The starting design is a 66-residue minibinder with three helices, set against a glyoxalase-like domain-containing protein from Tsukamurella.

Target sequence: MSAGFPLVTVLIRPDDEPRVTASIGDRLDASAALFEFASSPEDPSLLRQWAIEHPGTPPADRRCRVLWARFDEADLQRVAEAAIDVLSPHARGENEAILAGREVRVTPDEFPWYAHVPLWELVDVP

Starting binder sequence: MKDYTEEEFEEMKEFIREALKKYKKYKEKNKGIEITYEFFKDVLLIENNSPAFTLAFKEVEEELNQ

Computed backbone of the complex, before any changes:
Amino acid sequence: MSAGFPLVTVLIRPDDEPRVTASIGDRLDASAALFEFASSPEDPSLLRQWAIEHPGTPPADRRCRVLWARFDEADLQRVAEAAIDVLSPHARGENEAILAGREVRVTPDEFPWYAHVPLWELVDVP
Amino acid sequence: MKDYTEEEFEEMKEFIREALKKYKKYKEKNKGIEITYEFFKDVLLIENNSPAFTLAFKEVEEELNQ
């Protein structure tokens, strides 16, 4: 459990980082200390997503951060599911509704994110 | 009001086809660490956060008979 793995890159305010790691930890019945946000270069794609989803609202003090998880690689899916459910809590329900043919207004993400894309690379250990 | 052109929708579908090919290769290579199809699908749909993308995914699945 020494190195961990990167999970997502997130556009997030420093003040929200402890709440996010605590929420993910709670879903996994695990310590928030197993998660760590690290510096990332500013990512135009996350800033673009923010601008599209939050027109007229600047991103304020949000910064691009990589969320690291100190878990075994065998836990990758379980850990990622918990993180995504915290970051996009409405998305599963909205997608189910869209697929069922219902009209849905998609909820903007408070914390725009992307998985370390491709996820297949995160799990594709030689 | 539609917020995508037919060309944009076909581009989404092609992206999804390529992503599914990569997942298939992953599944063939990594039998010891399992990412389920449903989880892979959820990540793509949630990450894109777009009704158009979600509908494009549905069309690709129907084409592939998955």

All structures and effects on binding described here are computed rather than measured.

The binder's second helix supplies most of the interface. Its F39, F40, V43 and I46 cover a largely nonpolar target surface that includes A80, I84, W113, L119 and W120. Binder D42 forms a salt bridge with target R92, and binder E47 hydrogen-bonds to the backbone of target A115. The third helix rests against target N95, I98 and L99. Each candidate carries one substitution and is compared with the parent sequence, meaning the best design so far.

Given E34F, the first candidate is expected to fall far short of the parent sequence in binding the target. Binder E34 lies in a loop and only grazes target Q77, yet with phenylalanine there, the binder has no reliable placement. So slight a contact does not explain so large a loss.

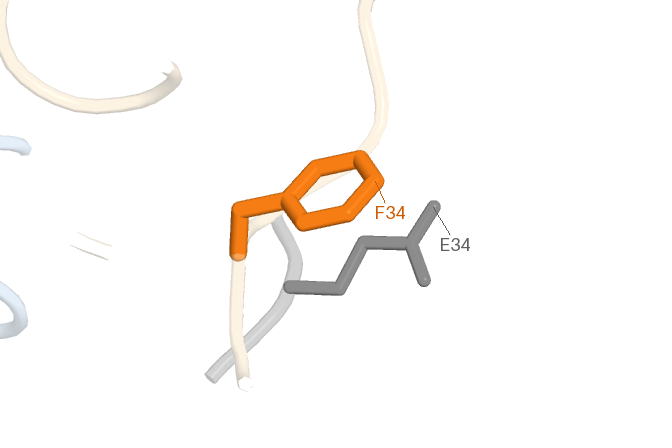
E34F is overlaid on the parent's pose, with the old side chain gray and the new one orange; target residues, blue in close-ups, are too distant to appear. The close-ups each come from a single predicted structure, whose polar contacts are dashed; the description keeps to bonds found in a majority of the models.

Against the parent sequence, E34W is predicted to make a much poorer binder, again without a dependable pose. Since both aromatic replacements fare badly, this loop may need a charged or water-compatible side chain. E34 stays.

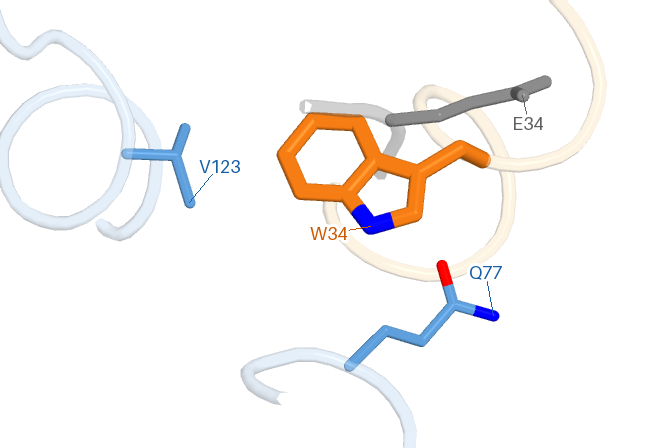
E34W is overlaid on the parent's pose near target Q77 and V123.

With F39I, predicted affinity is greatly diminished. In the second helix, the ring of F39 lies against target Q77, A80, E81 and L119, whereas the isoleucine candidate cannot be placed with confidence. Isoleucine is also nonpolar, so the site probably depends on the reach and flat shape of the ring.

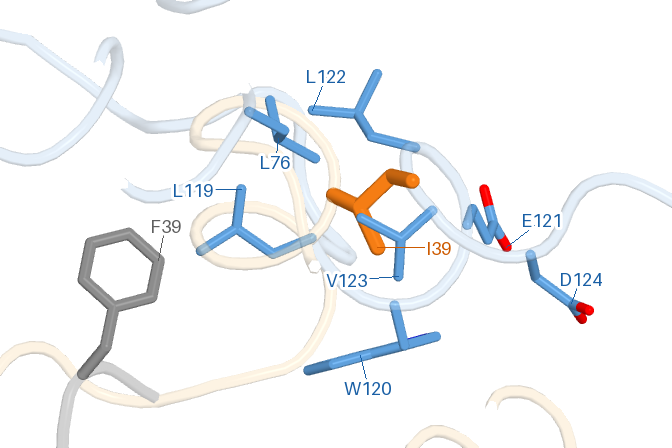
F39I is overlaid on the parent's pose beside target L76, L119 and W120.

Given F39Y, the candidate is expected to bind less well than the parent sequence. Tyrosine keeps the contacts with target Q77, A80 and E81 but loses L119. Retaining a ring may explain why the loss is milder than with isoleucine, while the added hydroxyl may suit this partly nonpolar site poorly. F39 is kept.

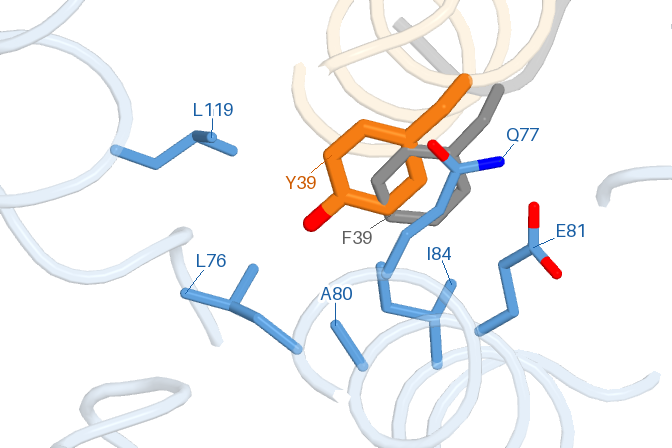
F39Y is shown among target Q77, A80, E81 and L119.

E47L is predicted to leave binding about unchanged. At this second-helix position, leucine still rests on target W113 and Y114 but cannot make glutamate's hydrogen bond to the A115 backbone. Either that bond contributes little or nonpolar packing compensates for it. The parent sequence keeps E47.

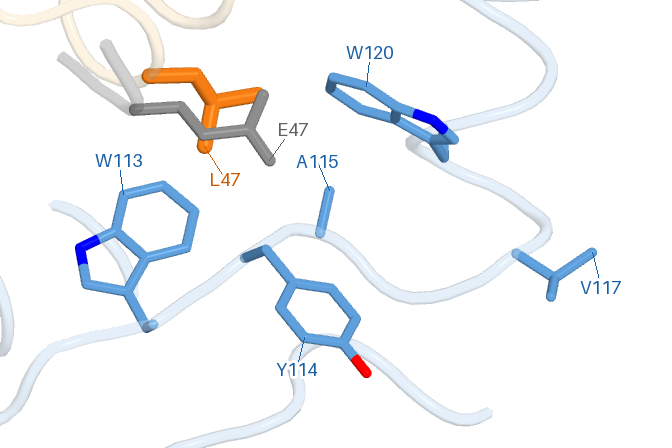
E47L is shown with target W113, Y114 and A115.

With T54F, modelled affinity drops sharply. T54, in the binder's third helix, hydrogen-bonds to target N95 and fits against I98 and L99; the phenylalanine candidate has no credible pose and is set aside. The ring removes the bonding hydroxyl and is probably too large for the space, though these effects cannot be separated here.

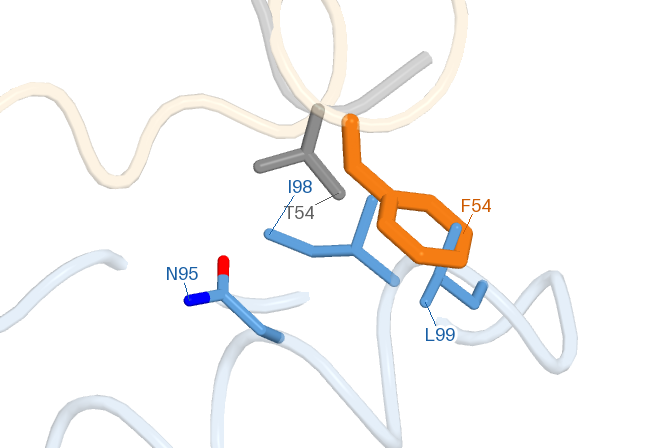
T54F is overlaid on the parent's pose beside target N95, I98 and L99.

Given L45P, binding is expected to fall far below that of the parent sequence. Binder L45 touches target N95, and with proline no reliable arrangement emerges. Proline lacks the backbone amide hydrogen that a helix needs, so it plausibly distorts the second helix and its neighbouring interface residues. L45 remains.

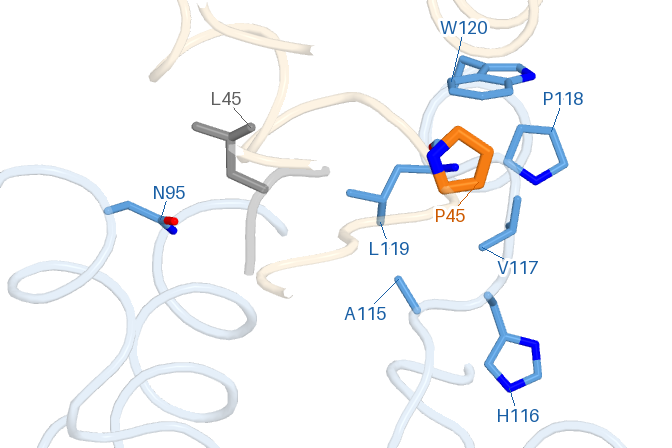
L45P is overlaid on the parent's pose with target N95 and the stretch from A115 to W120.

Against the parent sequence, L55I is predicted to give a comparable binder. Both isomers reach target I98 from the third helix, which suggests that this contact is insensitive to where the side chain branches. The substitution is not carried forward.

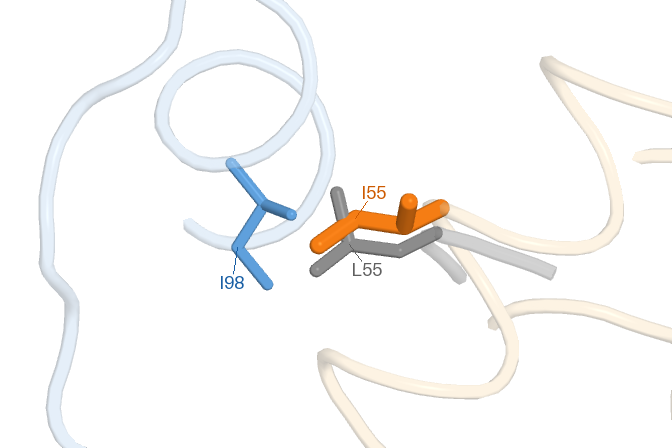
L55I is shown next to target I98.

With N48H, predicted affinity improves. Neither asparagine nor histidine makes a consistent target contact from this position at the end of the second helix. However, the adjacent binder N49 gains packing against target V106 and a hydrogen bond to the backbone of T107. The benefit therefore seems indirect, perhaps a better positioning of the following loop. This candidate becomes the parent sequence.

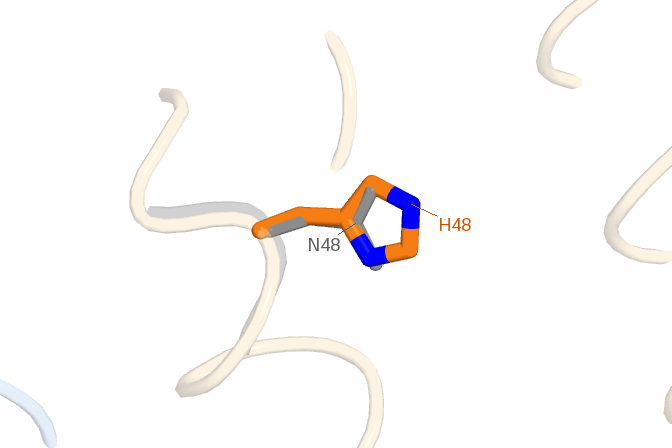
N48H is shown with no target residue near enough to draw.

Given P51F, the candidate is expected to surpass the new parent sequence in binding. In the third helix, proline meets target I98 and V106, while phenylalanine meets I98 and E103. Elsewhere, the backbone of binder M1 bonds to target E103, and binder K22 and K29 reach target V123 and V125, respectively. In exchange, binder N49 leaves target V106, binder L55 leaves target I98, and binder K58 loses its bond to the target L99 backbone. The broad ring may cover this patch better, although the scattered changes suggest that the whole binder also settles differently. F51 is carried forward with H48.

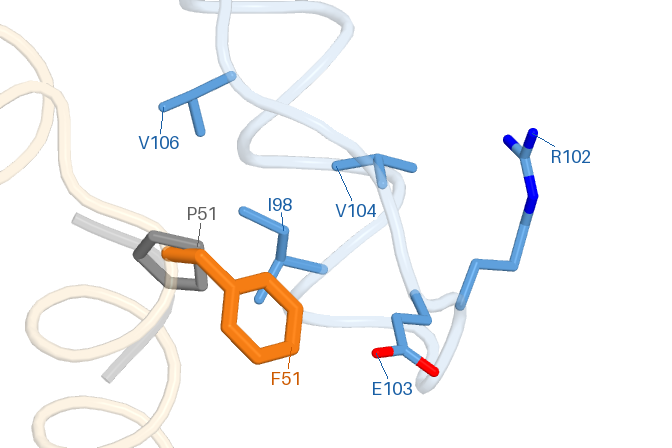
P51F is shown with target I98, E103 and V106.

N30S is predicted to leave the binder about as effective as the parent sequence. Neither side chain steadily engages the target from this loop. Binder F39 picks up contact with target L119, while binder M1 and K22 lose target E103 and V123. These shifts appear to be minor or to cancel, and N30 is kept.

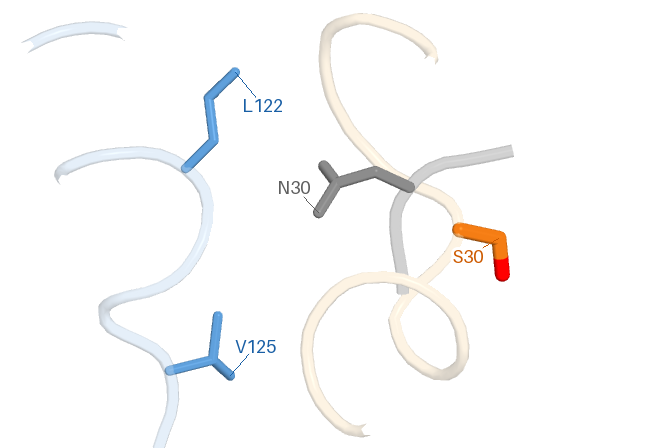
N30S is shown near target L122 and V125.

With I35M, computed affinity is essentially retained. Binder I35, a loop residue, only brushes target L76, Q77 and L122 in the current parent sequence. The longer, more flexible methionine settles against target L119, but binder M1 and K29 lose target E103 and V125. The new nonpolar contact brings no net gain, and M35 is not adopted.

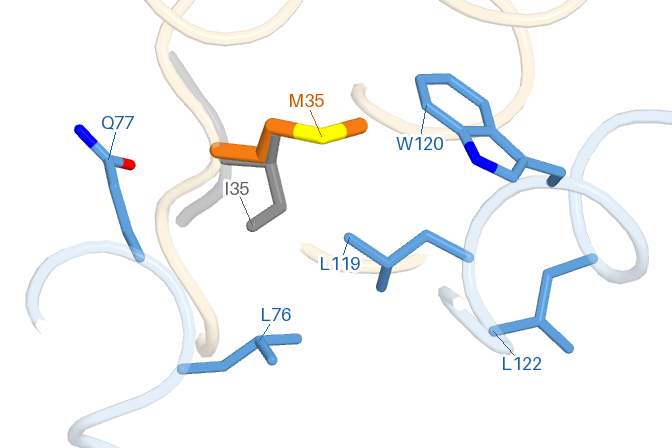
I35M is shown among target L76, Q77, L119 and L122.

Given I46A, the candidate is expected to bind better than the parent sequence. Isoleucine in the second helix contacts target I84, A91 and W113, and alanine keeps only W113. Its neighbours gain, however: binder V43 meets target W113, binder L45 meets target N95, and the backbone of binder H48 bonds to target Q49. The bond from binder M1 to target E103 is lost. A plausible reading is that the small, helix-favoring alanine lets the entire helix seat more snugly. A46 joins the parent sequence.

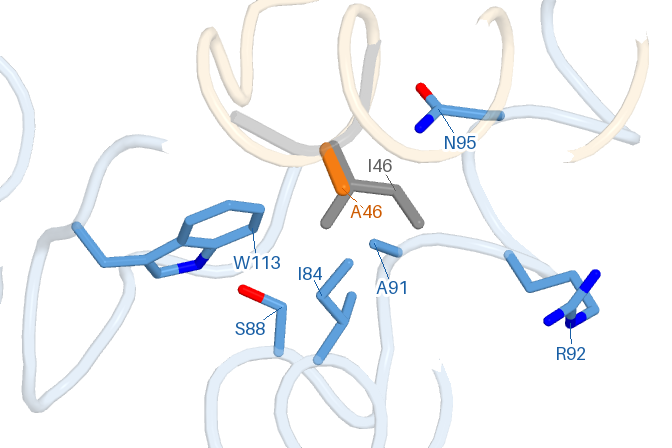
I46A is shown with target I84, A91, N95 and W113.

Against this parent sequence, M1Q is predicted to make little difference to binding. The binder's terminal methionine skims target E103, and glutamine skims R105 instead, while binder V43 loses target W113. The chain end appears too loosely engaged for this exchange to matter, and M1 stays.

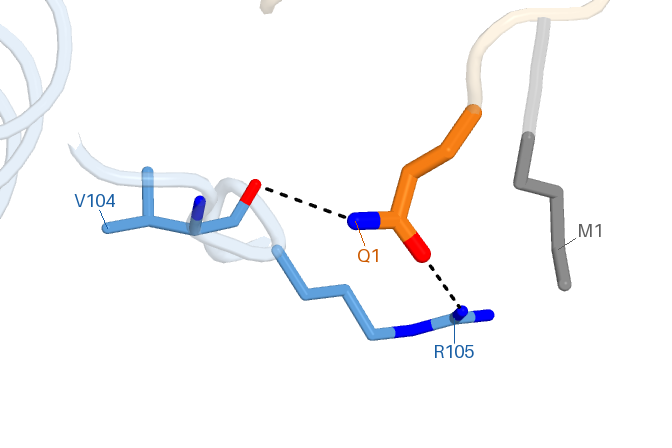
M1Q is shown near target V104 and R105, with the parent overlaid on the candidate's pose.

With N49H, predicted affinity is diminished. From the loop after the second helix, asparagine lies against target E53 and hydrogen-bonds to both E53 and the T107 backbone. Histidine instead bonds to target E94 and contacts A91, E94 and V106. Binder L45 and K58 gain hydrogen bonds, but binder K41, V43 and H48 lose their respective contacts with target L99, W113 and Q49. The compact amide seems to anchor the loop in a way that the new interactions do not replace, and N49 is kept.

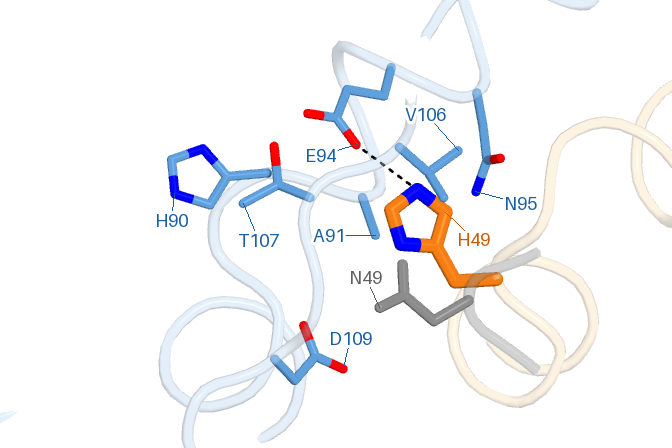
N49H is shown with target A91, E94, V106 and T107.

Given E47Q, the candidate is expected to roughly equal the parent sequence in binding. Glutamine preserves the packing against target W113 and Y114 and the bond to the A115 backbone. Together with E47L, this suggests that covering the aromatic surface matters more than carrying a charge. E47 remains.

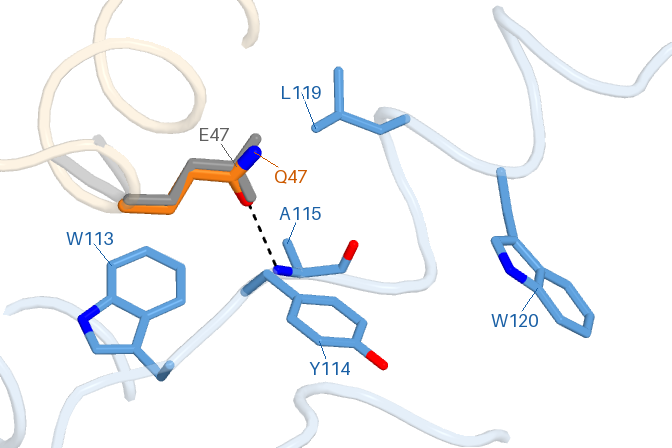
E47Q is shown beside target W113, Y114 and A115.

L45Y is predicted to produce a far poorer binder. Tyrosine keeps leucine's contact with target N95 and adds L99, while binder F39 and N49 gain target I84 and V106. Meanwhile, binder K41 loses target L99, and binder T54 no longer packs against target N95. The bulky ring may displace these neighbours, although the contacts scarcely account for the size of the loss. L45 is retained.

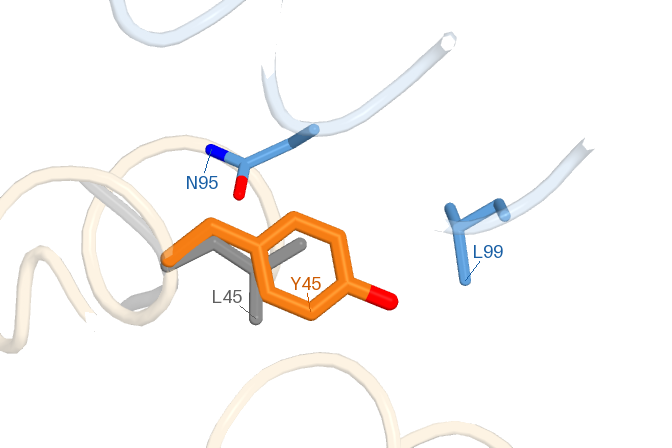
L45Y is shown against target N95 and L99.

With M12Y, modelled affinity stays about the same. Neither residue makes a persistent target contact from this site in the binder's first helix, so the ring presumably has nothing to add to the interface. The substitution is not adopted.

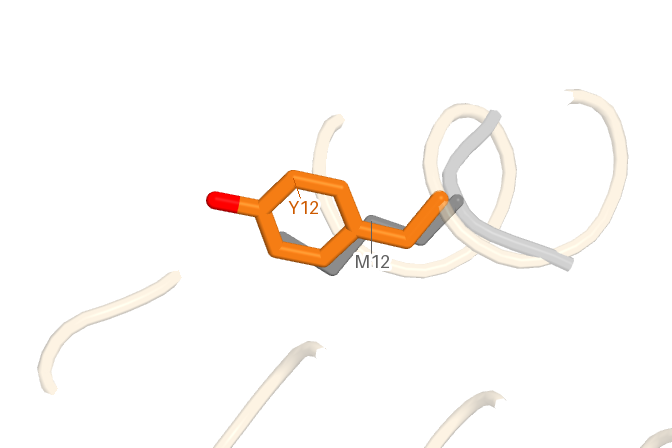
M12Y is shown with no target residue in drawing range.

The best design overall carries I46A/N48H/P51F. Its interface is modelled with confidence, and it is predicted to bind far better than the starting design.

Final binder sequence: MKDYTEEEFEEMKEFIREALKKYKKYKEKNKGIEITYEFFKDVLLAEHNSFAFTLAFKEVEEELNQ

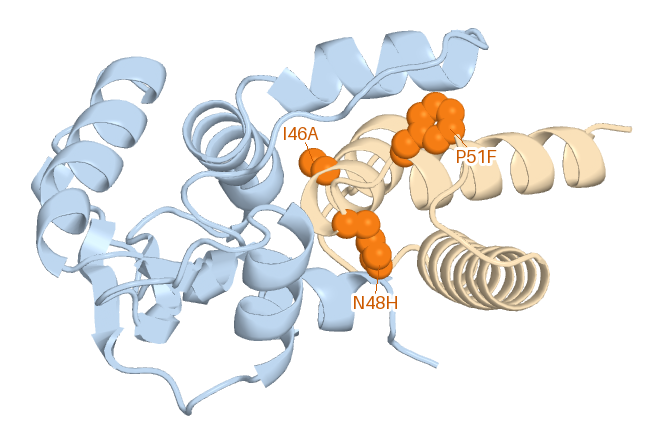
The final complex is shown with the target pale blue, the binder pale orange, and the side chains changed by I46A/N48H/P51F as orange spheres.

For this target, the predictions favor a closely seated, unbroken second helix. Along it, they prefer phenylalanine at binder position 39, leucine at 45 and a small alanine at 46, facing target W113. Binder position 47 accepts glutamate, glutamine or leucine, each of which covers target W113 and Y114. Binder F40 and V43 add nonpolar packing and D42 pairs with target R92, although no substitution tests their importance.

At the end of that helix and beyond, the predictions favor histidine at binder position 48, apparently for an indirect effect, and a hydrogen-bonding asparagine at 49. The third helix does best with phenylalanine at 51, against target I98 and E103, and a compact threonine at 54, bonded to target N95. The binder substitutions to avoid are phenylalanine or tryptophan at 34, isoleucine or tyrosine at 39, proline or tyrosine at 45, histidine at 49 and phenylalanine at 54. Side-chain size has to suit each site: predicted binding improves with more bulk at 51 and with less at 46.